# Side-chain substitutions in a nanobody against nitrogen regulation protein C

A binder to this site on nitrogen regulation protein C from Alcaligenaceae must cover exposed leucine, isoleucine and alanine side chains while accommodating the charged residues among them. The surface is mostly helical, and burying its hydrocarbon risks depriving those charges of water.

Target sequence: MKTNSFNKKQATEKHVKANKADEENKLTNKNRPFTMDLMTNREREIFLLIKKGLTSKECAIALDLSVRTVEVHRTNLIQKYNVKNIVELVFRINQEERIKNKHP

Starting nanobody sequence: QVQLVESGGGLVQAGGSLRLSCAASRSDGFIYRMGWYRQAPGKQRELVADITSFGRTNYADSVKGRFTIARDNAKNTAYLQMNSLKPEDTAVYYCNARVVRGEQNQLWGQGTQVTVSS

A model of the two together, with the target as the first chain:
Amino acid sequence: MKTNSFNKKQATEKHVKANKADEENKLTNKNRPFTMDLMTNREREIFLLIKKGLTSKECAIALDLSVRTVEVHRTNLIQKYNVKNIVELVFRINQEERIKNKHP
Amino acid sequence: QVQLVESGGGLVQAGGSLRLSCAASRSDGFIYRMGWYRQAPGKQRELVADITSFGRTNYADSVKGRFTIARDNAKNTAYLQMNSLKPEDTAVYYCNARVVRGEQNQLWGQGTQVTVSS
Repeated sequence: MKTNSFNKKQATEKHVKANKADEENKLTNKNRPFTMDLMTNREREIFLLIKKGLTSKECAIALDLSVRTVEVHRTNLIQKYNVKNIVELVFRINQEERIKNKHP
Repeated sequence: QVQLVESGGGLVQAGGSLRLSCAASRSDGFIYRMGWYRQAPGKQRELVADITSFGRTNYADSVKGRFTIARDNAKNTAYLQMNSLKPEDTAVYYCNARVVRGEQNQLWGQGTQVTVSS
């Protein structure tokens, strides 16, 4: 027997609130420039290696870090820039550089 | 075909200076660390200094303050400036490069003799 209380409103409201906060953060960050200035030193190093096509394992070897530590920095970058993934971040950083090179 | 091309070395009086360089011709992988090891007769090869692609350096205690390592990533070239040389620095110096995504994980140079006379 399934009940409508399986859709507990408390849990649903928590998930909805989390999703809404994520959407609001995305909208709030909509006009922030996509520059590397917001990165920590470690985030910048990992980002530059990812741009060169290195995997998380290869980044870990190159930087003498665990793979888990590399993945944490990747997650921090995604959250900081409010992007879906690192590929989107690379695209937006490159696009921002092209915009800066095209002046009126 | 990837090779490490070494230069520098030779004979110098104690207190003198030498500069070694090491260039990788080309690599299909990414060179994340370059440096030098040295081996004196009858001794084990030991690390002298290395440098990462982001400029982080590591030095053996015996050379700190006297040797400086630098790297030009665009040329895949490392440089070792050796100042205040001592007779105990006499050894064959081997360039080393550490690689990811390459066919080999490490590359070694043929070695260059450094001799420091009293």

Numbering is sequential along each chain, without an antibody scheme. All structures and binding changes were computational predictions, and none was measured.

Initially, the binder's F30 and Y32 (CDR1), F54 (CDR2), and V100 and R101 (CDR3) lay against the target, while its R56 formed a salt bridge with target E45. Each candidate was built from, and compared with, the best design so far.

## Y32W

Y32W pushed predicted binding sharply downward. The binder's Y32 had rested on target I61 and A62, but with tryptophan no reliable pose emerged. The larger indole may have been difficult to fit against this helix.

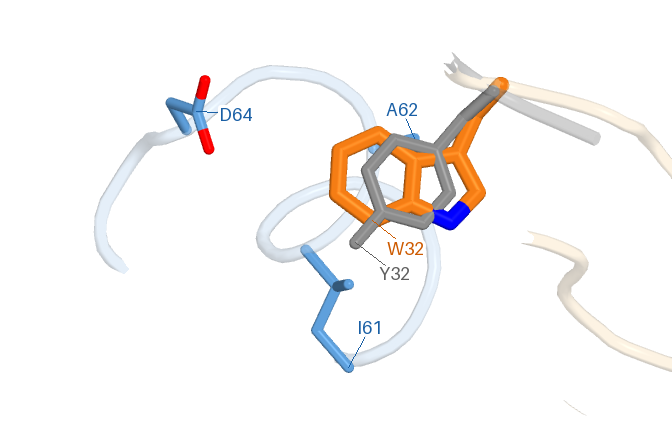
Y32W beside target I61, A62 and D64, with the old side chain gray, the new one orange and target residues blue. Dashes in these pictures mark polar contacts in a single prediction; only those that persist from model to model count as bonds in the text.

## F54Y

When F54Y was made, predicted binding fell steeply. The binder's F54 had nestled among target E45, L48, L49 and L63, whereas the tyrosine variant could not be placed with confidence. A hydroxyl was plausibly costly to bury among leucines.

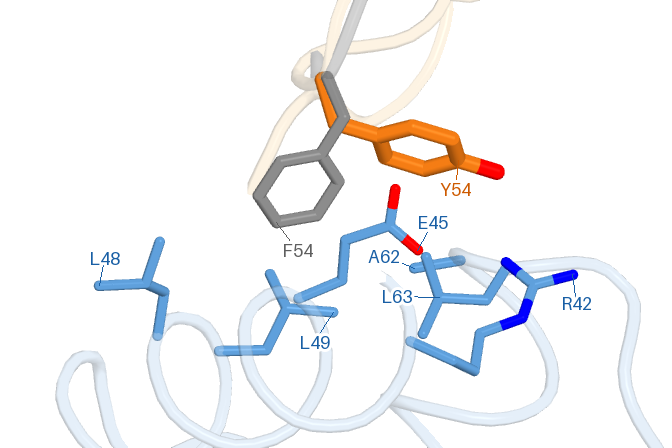
F54Y laid onto the earlier pose, near target E45, L48, L49 and L63.

## R101F

R101F was very harmful to modelled binding. The arginine had lain along target L54 and E58, and its replacement left the pose uncertain. Arginine can cover a leucine with its stem while presenting a polar tip, which phenylalanine lacks.

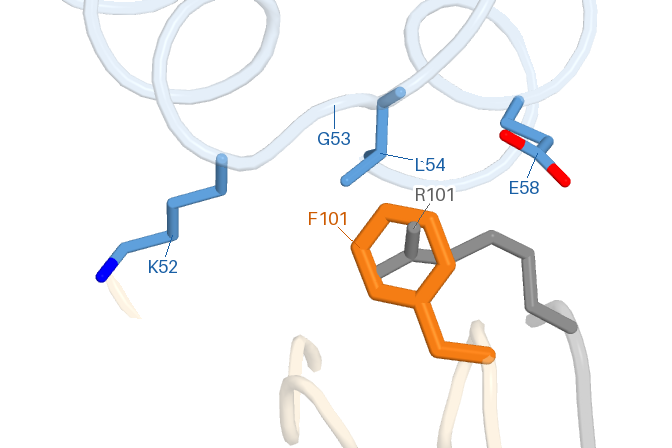
R101F near target K52, G53, L54 and E58.

## Y32F + F54L

Y32F + F54L was predicted to reduce affinity. The binder's F32 still met target I61 and A62, but leucine at position 54 kept only E45 and L48, losing L49 and L63. The salt bridge from binder R56 to E45 also disappeared. These losses pointed toward the leucine, although the pair did not isolate it.

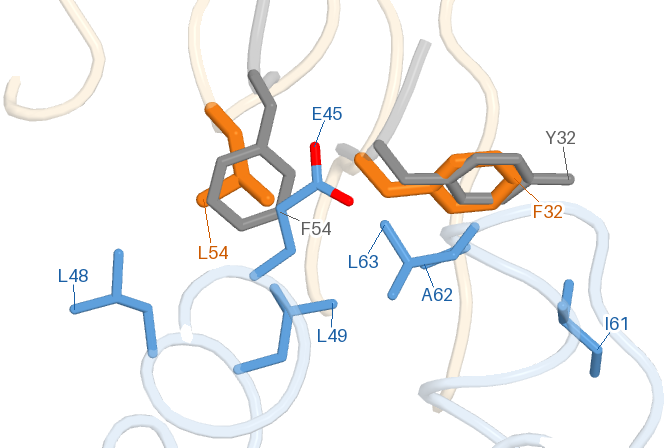
Y32F + F54L with target E45, L48, L49, I61, A62 and L63.

## F30L + Y32M

With F30L + Y32M, the binder ranked far below the best design so far in predicted binding. Both CDR1 rings were removed, one from target L49, K52 and L54 and the other from I61 and A62, and no dependable pose remained. Flexible aliphatic chains may have replaced flat rings poorly, but their separate effects were unresolved.

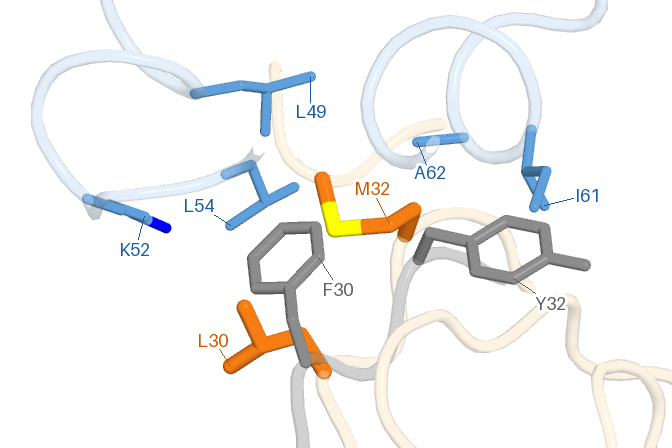
F30L + Y32M near target L49, K52, L54, I61 and A62.

## F30Y

The computed verdict on F30Y was favorable, and it was carried forward. Tyrosine retained the ring's contacts with target L49, K52 and L54, so these alone did not explain the gain. Its hydroxyl may have suited the polar surroundings of the lysine. In this design, binder R101 also hydrogen-bonded to the K52 backbone, while R56 no longer paired with E45.

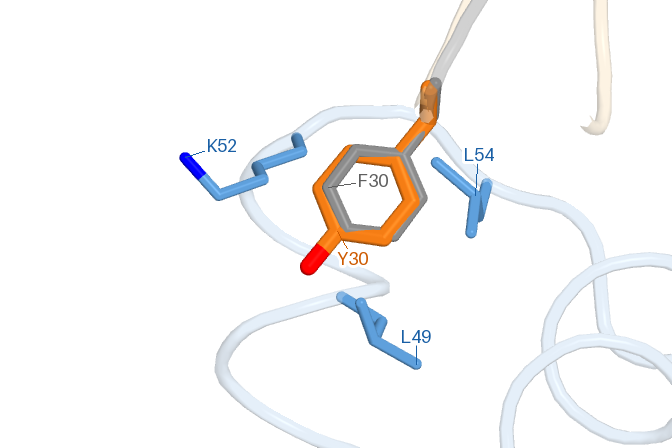
F30Y against target L49, K52 and L54.

## F54L

F54L alone drove predicted binding far down. Leucine again reached target E45 and L48 but not L49 or L63, and binder R101 lost its hydrogen bond to K52. The smaller side chain apparently could not span the patch that the ring had covered.

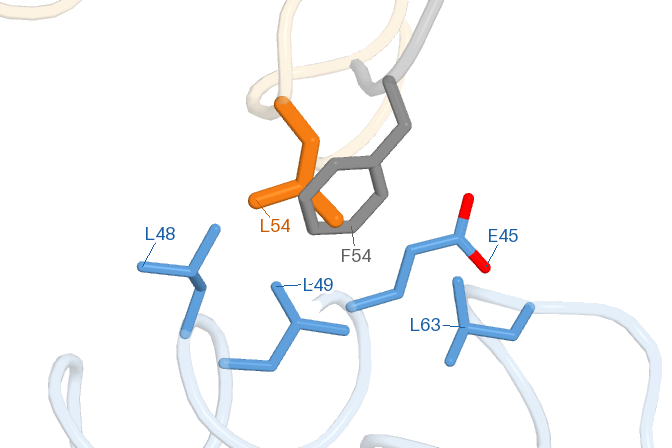
F54L among target E45, L48, L49 and L63.

## R98K

With R98K, predicted binding stayed about level, and the substitution was not retained. Neither residue made steady contact with the target from this CDR3 position, consistent with tolerance of a change that preserved charge.

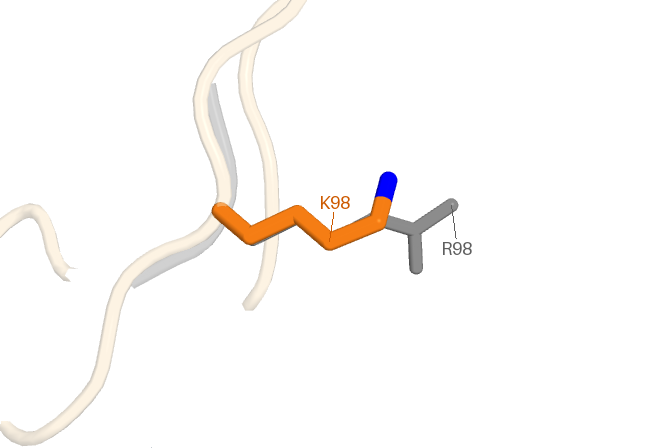
R98K, with no target residue near enough to draw.

## Y32D

Y32D was detrimental to modelled binding. Aspartate touched target A62 but lost I61, and the pose shifted. Binder R98 gained a hydrogen bond to the I61 backbone, and the G102 backbone gained one to E58. However, V100 and R101 both left target L54, and R101 released K52. The new polar contacts seemingly did not repay the lost nonpolar coverage.

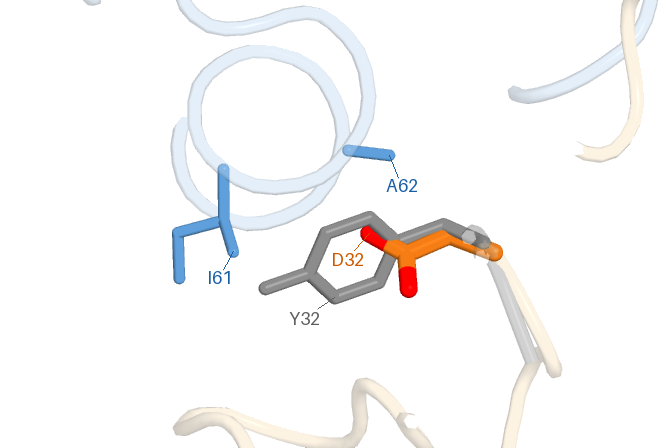
Y32D beside target I61 and A62.

## Y30F + F54L

Y30F + F54L was classed as strongly affinity-reducing in the prediction. The restored F30 kept the same target neighbors, while leucine at binder position 54 reached E45, L48 and L49 but still missed L63. Binder R101 lost both K52 and target L54. The result agreed with the separate tests, which had favored tyrosine at 30 and phenylalanine at 54.

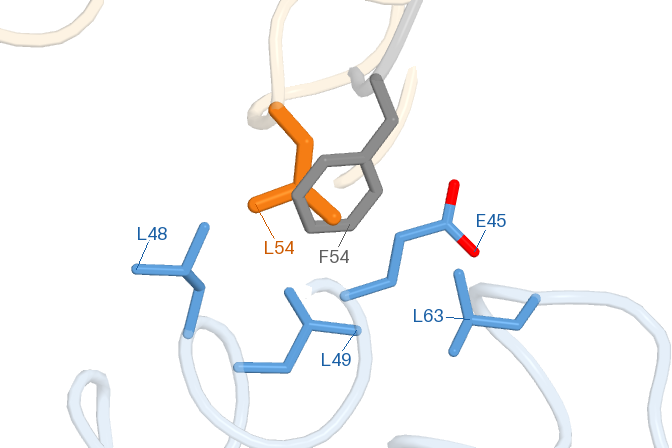
The F54L substitution of this pair, with target E45, L48, L49 and L63.

## Y32R + R101A

Y32R + R101A placed the binder well beneath the best design so far in expected binding, without a trustworthy pose. The first substitution put a charge where a ring had covered target I61 and A62. The second removed the side chain that had engaged K52, L54 and E58. Either could have been responsible.

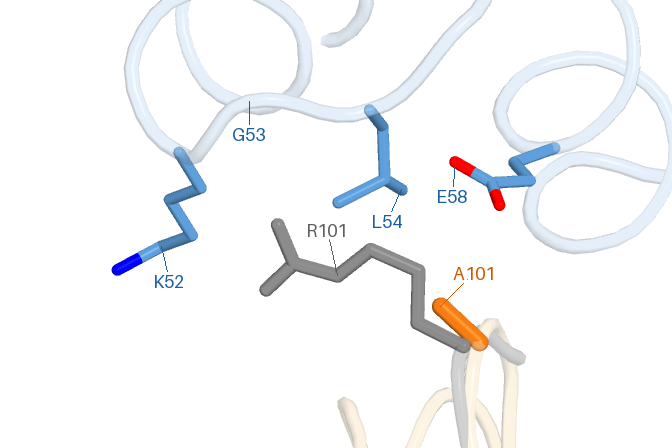
R101A laid onto the earlier pose, near target K52, G53, L54 and E58.

## R56K

R56K was judged neutral for predicted binding and was not kept. Lysine, like arginine, left a positive charge in CDR2 close to target R42, so any repulsion presumably persisted.

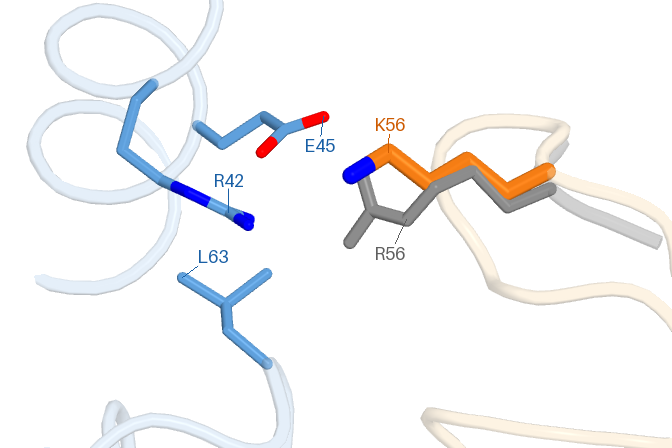
R56K near target R42, E45 and L63.

## F54W

F54W sent predicted binding steeply downward. Tryptophan kept target E45, L49 and L63, added A62 and hydrogen-bonded to E45, but lost L48. Elsewhere, binder Y32 left I61 and R101 lost its bond to K52. The larger ring appeared to fit only by disturbing neighboring contacts.

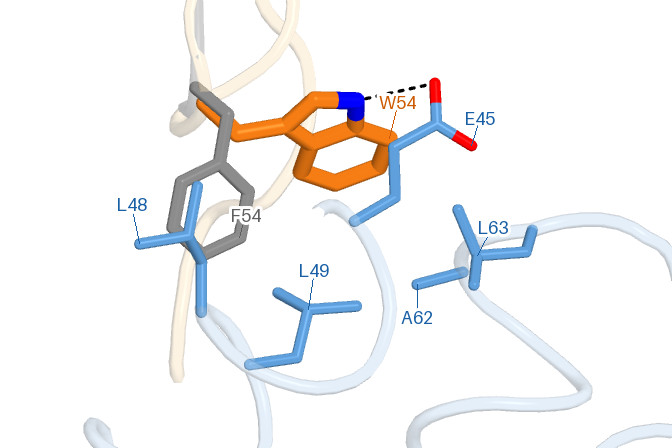
F54W with target E45, L48, L49, A62 and L63, the old binder laid onto the new pose.

## V100Y

Once V100Y was introduced, expected binding dropped greatly. The compact valine had sat against target L54, E58 and I61, and tyrosine yielded no convincing pose. Crowding was a likely cause.

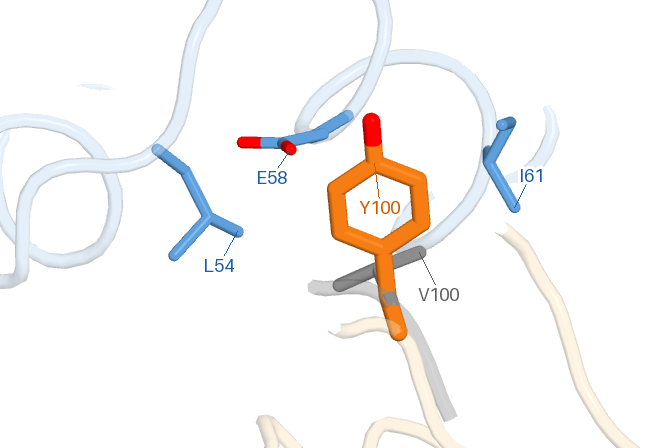
V100Y laid onto the earlier pose, near target L54, E58 and I61.

## Y32F + R56V

Y32F + R56V was severely damaging to modelled binding, and the pose became uncertain. The pair removed a hydroxyl from the ring on target I61 and A62, along with the positive charge near R42. Relief of that possible repulsion was evidently insufficient, though neither substitution could be blamed individually.

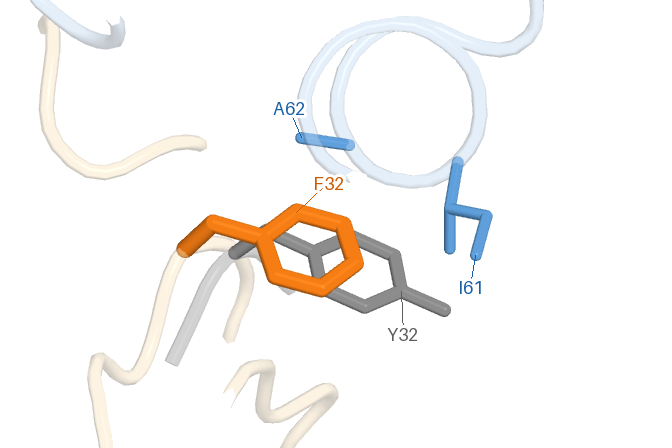
The Y32F substitution of this pair, beside target I61 and A62.

## Q104P

Q104P was predicted to enhance affinity and was carried forward. Glutamine had made no steady contact, whereas proline settled against target I61 and the pose shifted. The binder's G102 backbone hydrogen-bonded to E58, and E103 formed a salt bridge with K57. Meanwhile, V100 and R101 left target L54, and R101 released K52.

Y32D had incurred those same CDR3 losses, but here the CDR1 ring stayed in place and I61 gained a nonpolar partner. Proline's restricted backbone may also have steadied the loop.

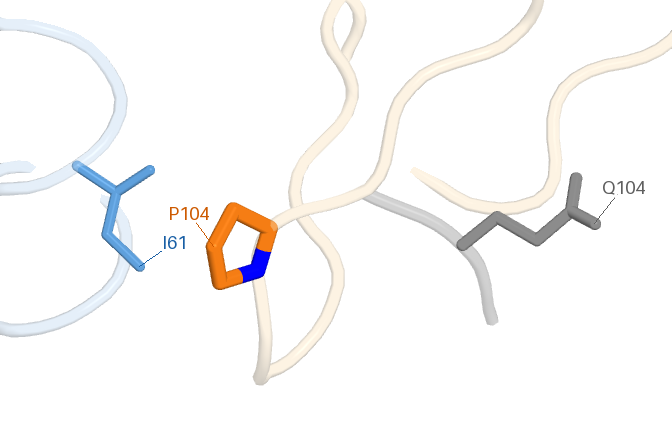
Q104P against target I61, with the old binder laid onto the new pose.

## N105Y + Q106E

With N105Y + Q106E, the binder rose above the best design so far in predicted binding, and both substitutions were kept. Neither CDR3 position steadily touched the target before or after, so contacts did not explain the gain. An effect on loop conformation or overall charge was possible, but could not be assigned to either residue.

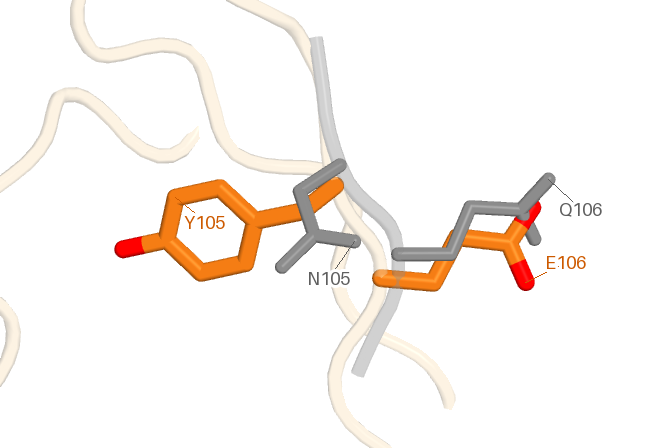
N105Y + Q106E, with no target residue near enough to draw.

## Design principles for this site

The best design overall combined F30Y + Q104P + N105Y + Q106E. Its predicted binding far exceeded that of the starting nanobody, and its interface was modelled with confidence.

Final sequence: QVQLVESGGGLVQAGGSLRLSCAASRSDGYIYRMGWYRQAPGKQRELVADITSFGRTNYADSVKGRFTIARDNAKNTAYLQMNSLKPEDTAVYYCNARVVRGEPYELWGQGTQVTVSS

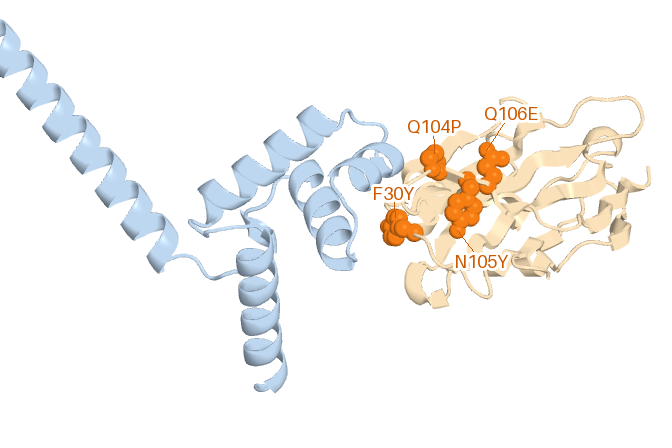
The final complex, with the target pale blue, the binder pale orange and side chains changed from the start as orange spheres.

The predictions favored three aromatic anchors on the binder: tyrosine at 30 against target L49, K52 and L54, tyrosine at 32 over I61 and A62, and phenylalanine at 54 across E45, L48, L49 and L63. Position 54 appeared particularly exacting, since smaller, larger and hydroxylated replacements all fared poorly.

In CDR3, they favored compact V100 and P104 against target I61, with the G102 backbone bonded to E58 and acidic E103 paired with K57. Y105 and E106 were favored as a pair, while lysine could replace arginine at 56 or 98 with little change when tested.

The predictions argued against tryptophan or aspartate at 32, a bulky ring at 100, phenylalanine at 101 and removing both CDR1 rings. They also disfavored new hydrogen bonds that came at the expense of the aromatic anchors' fit.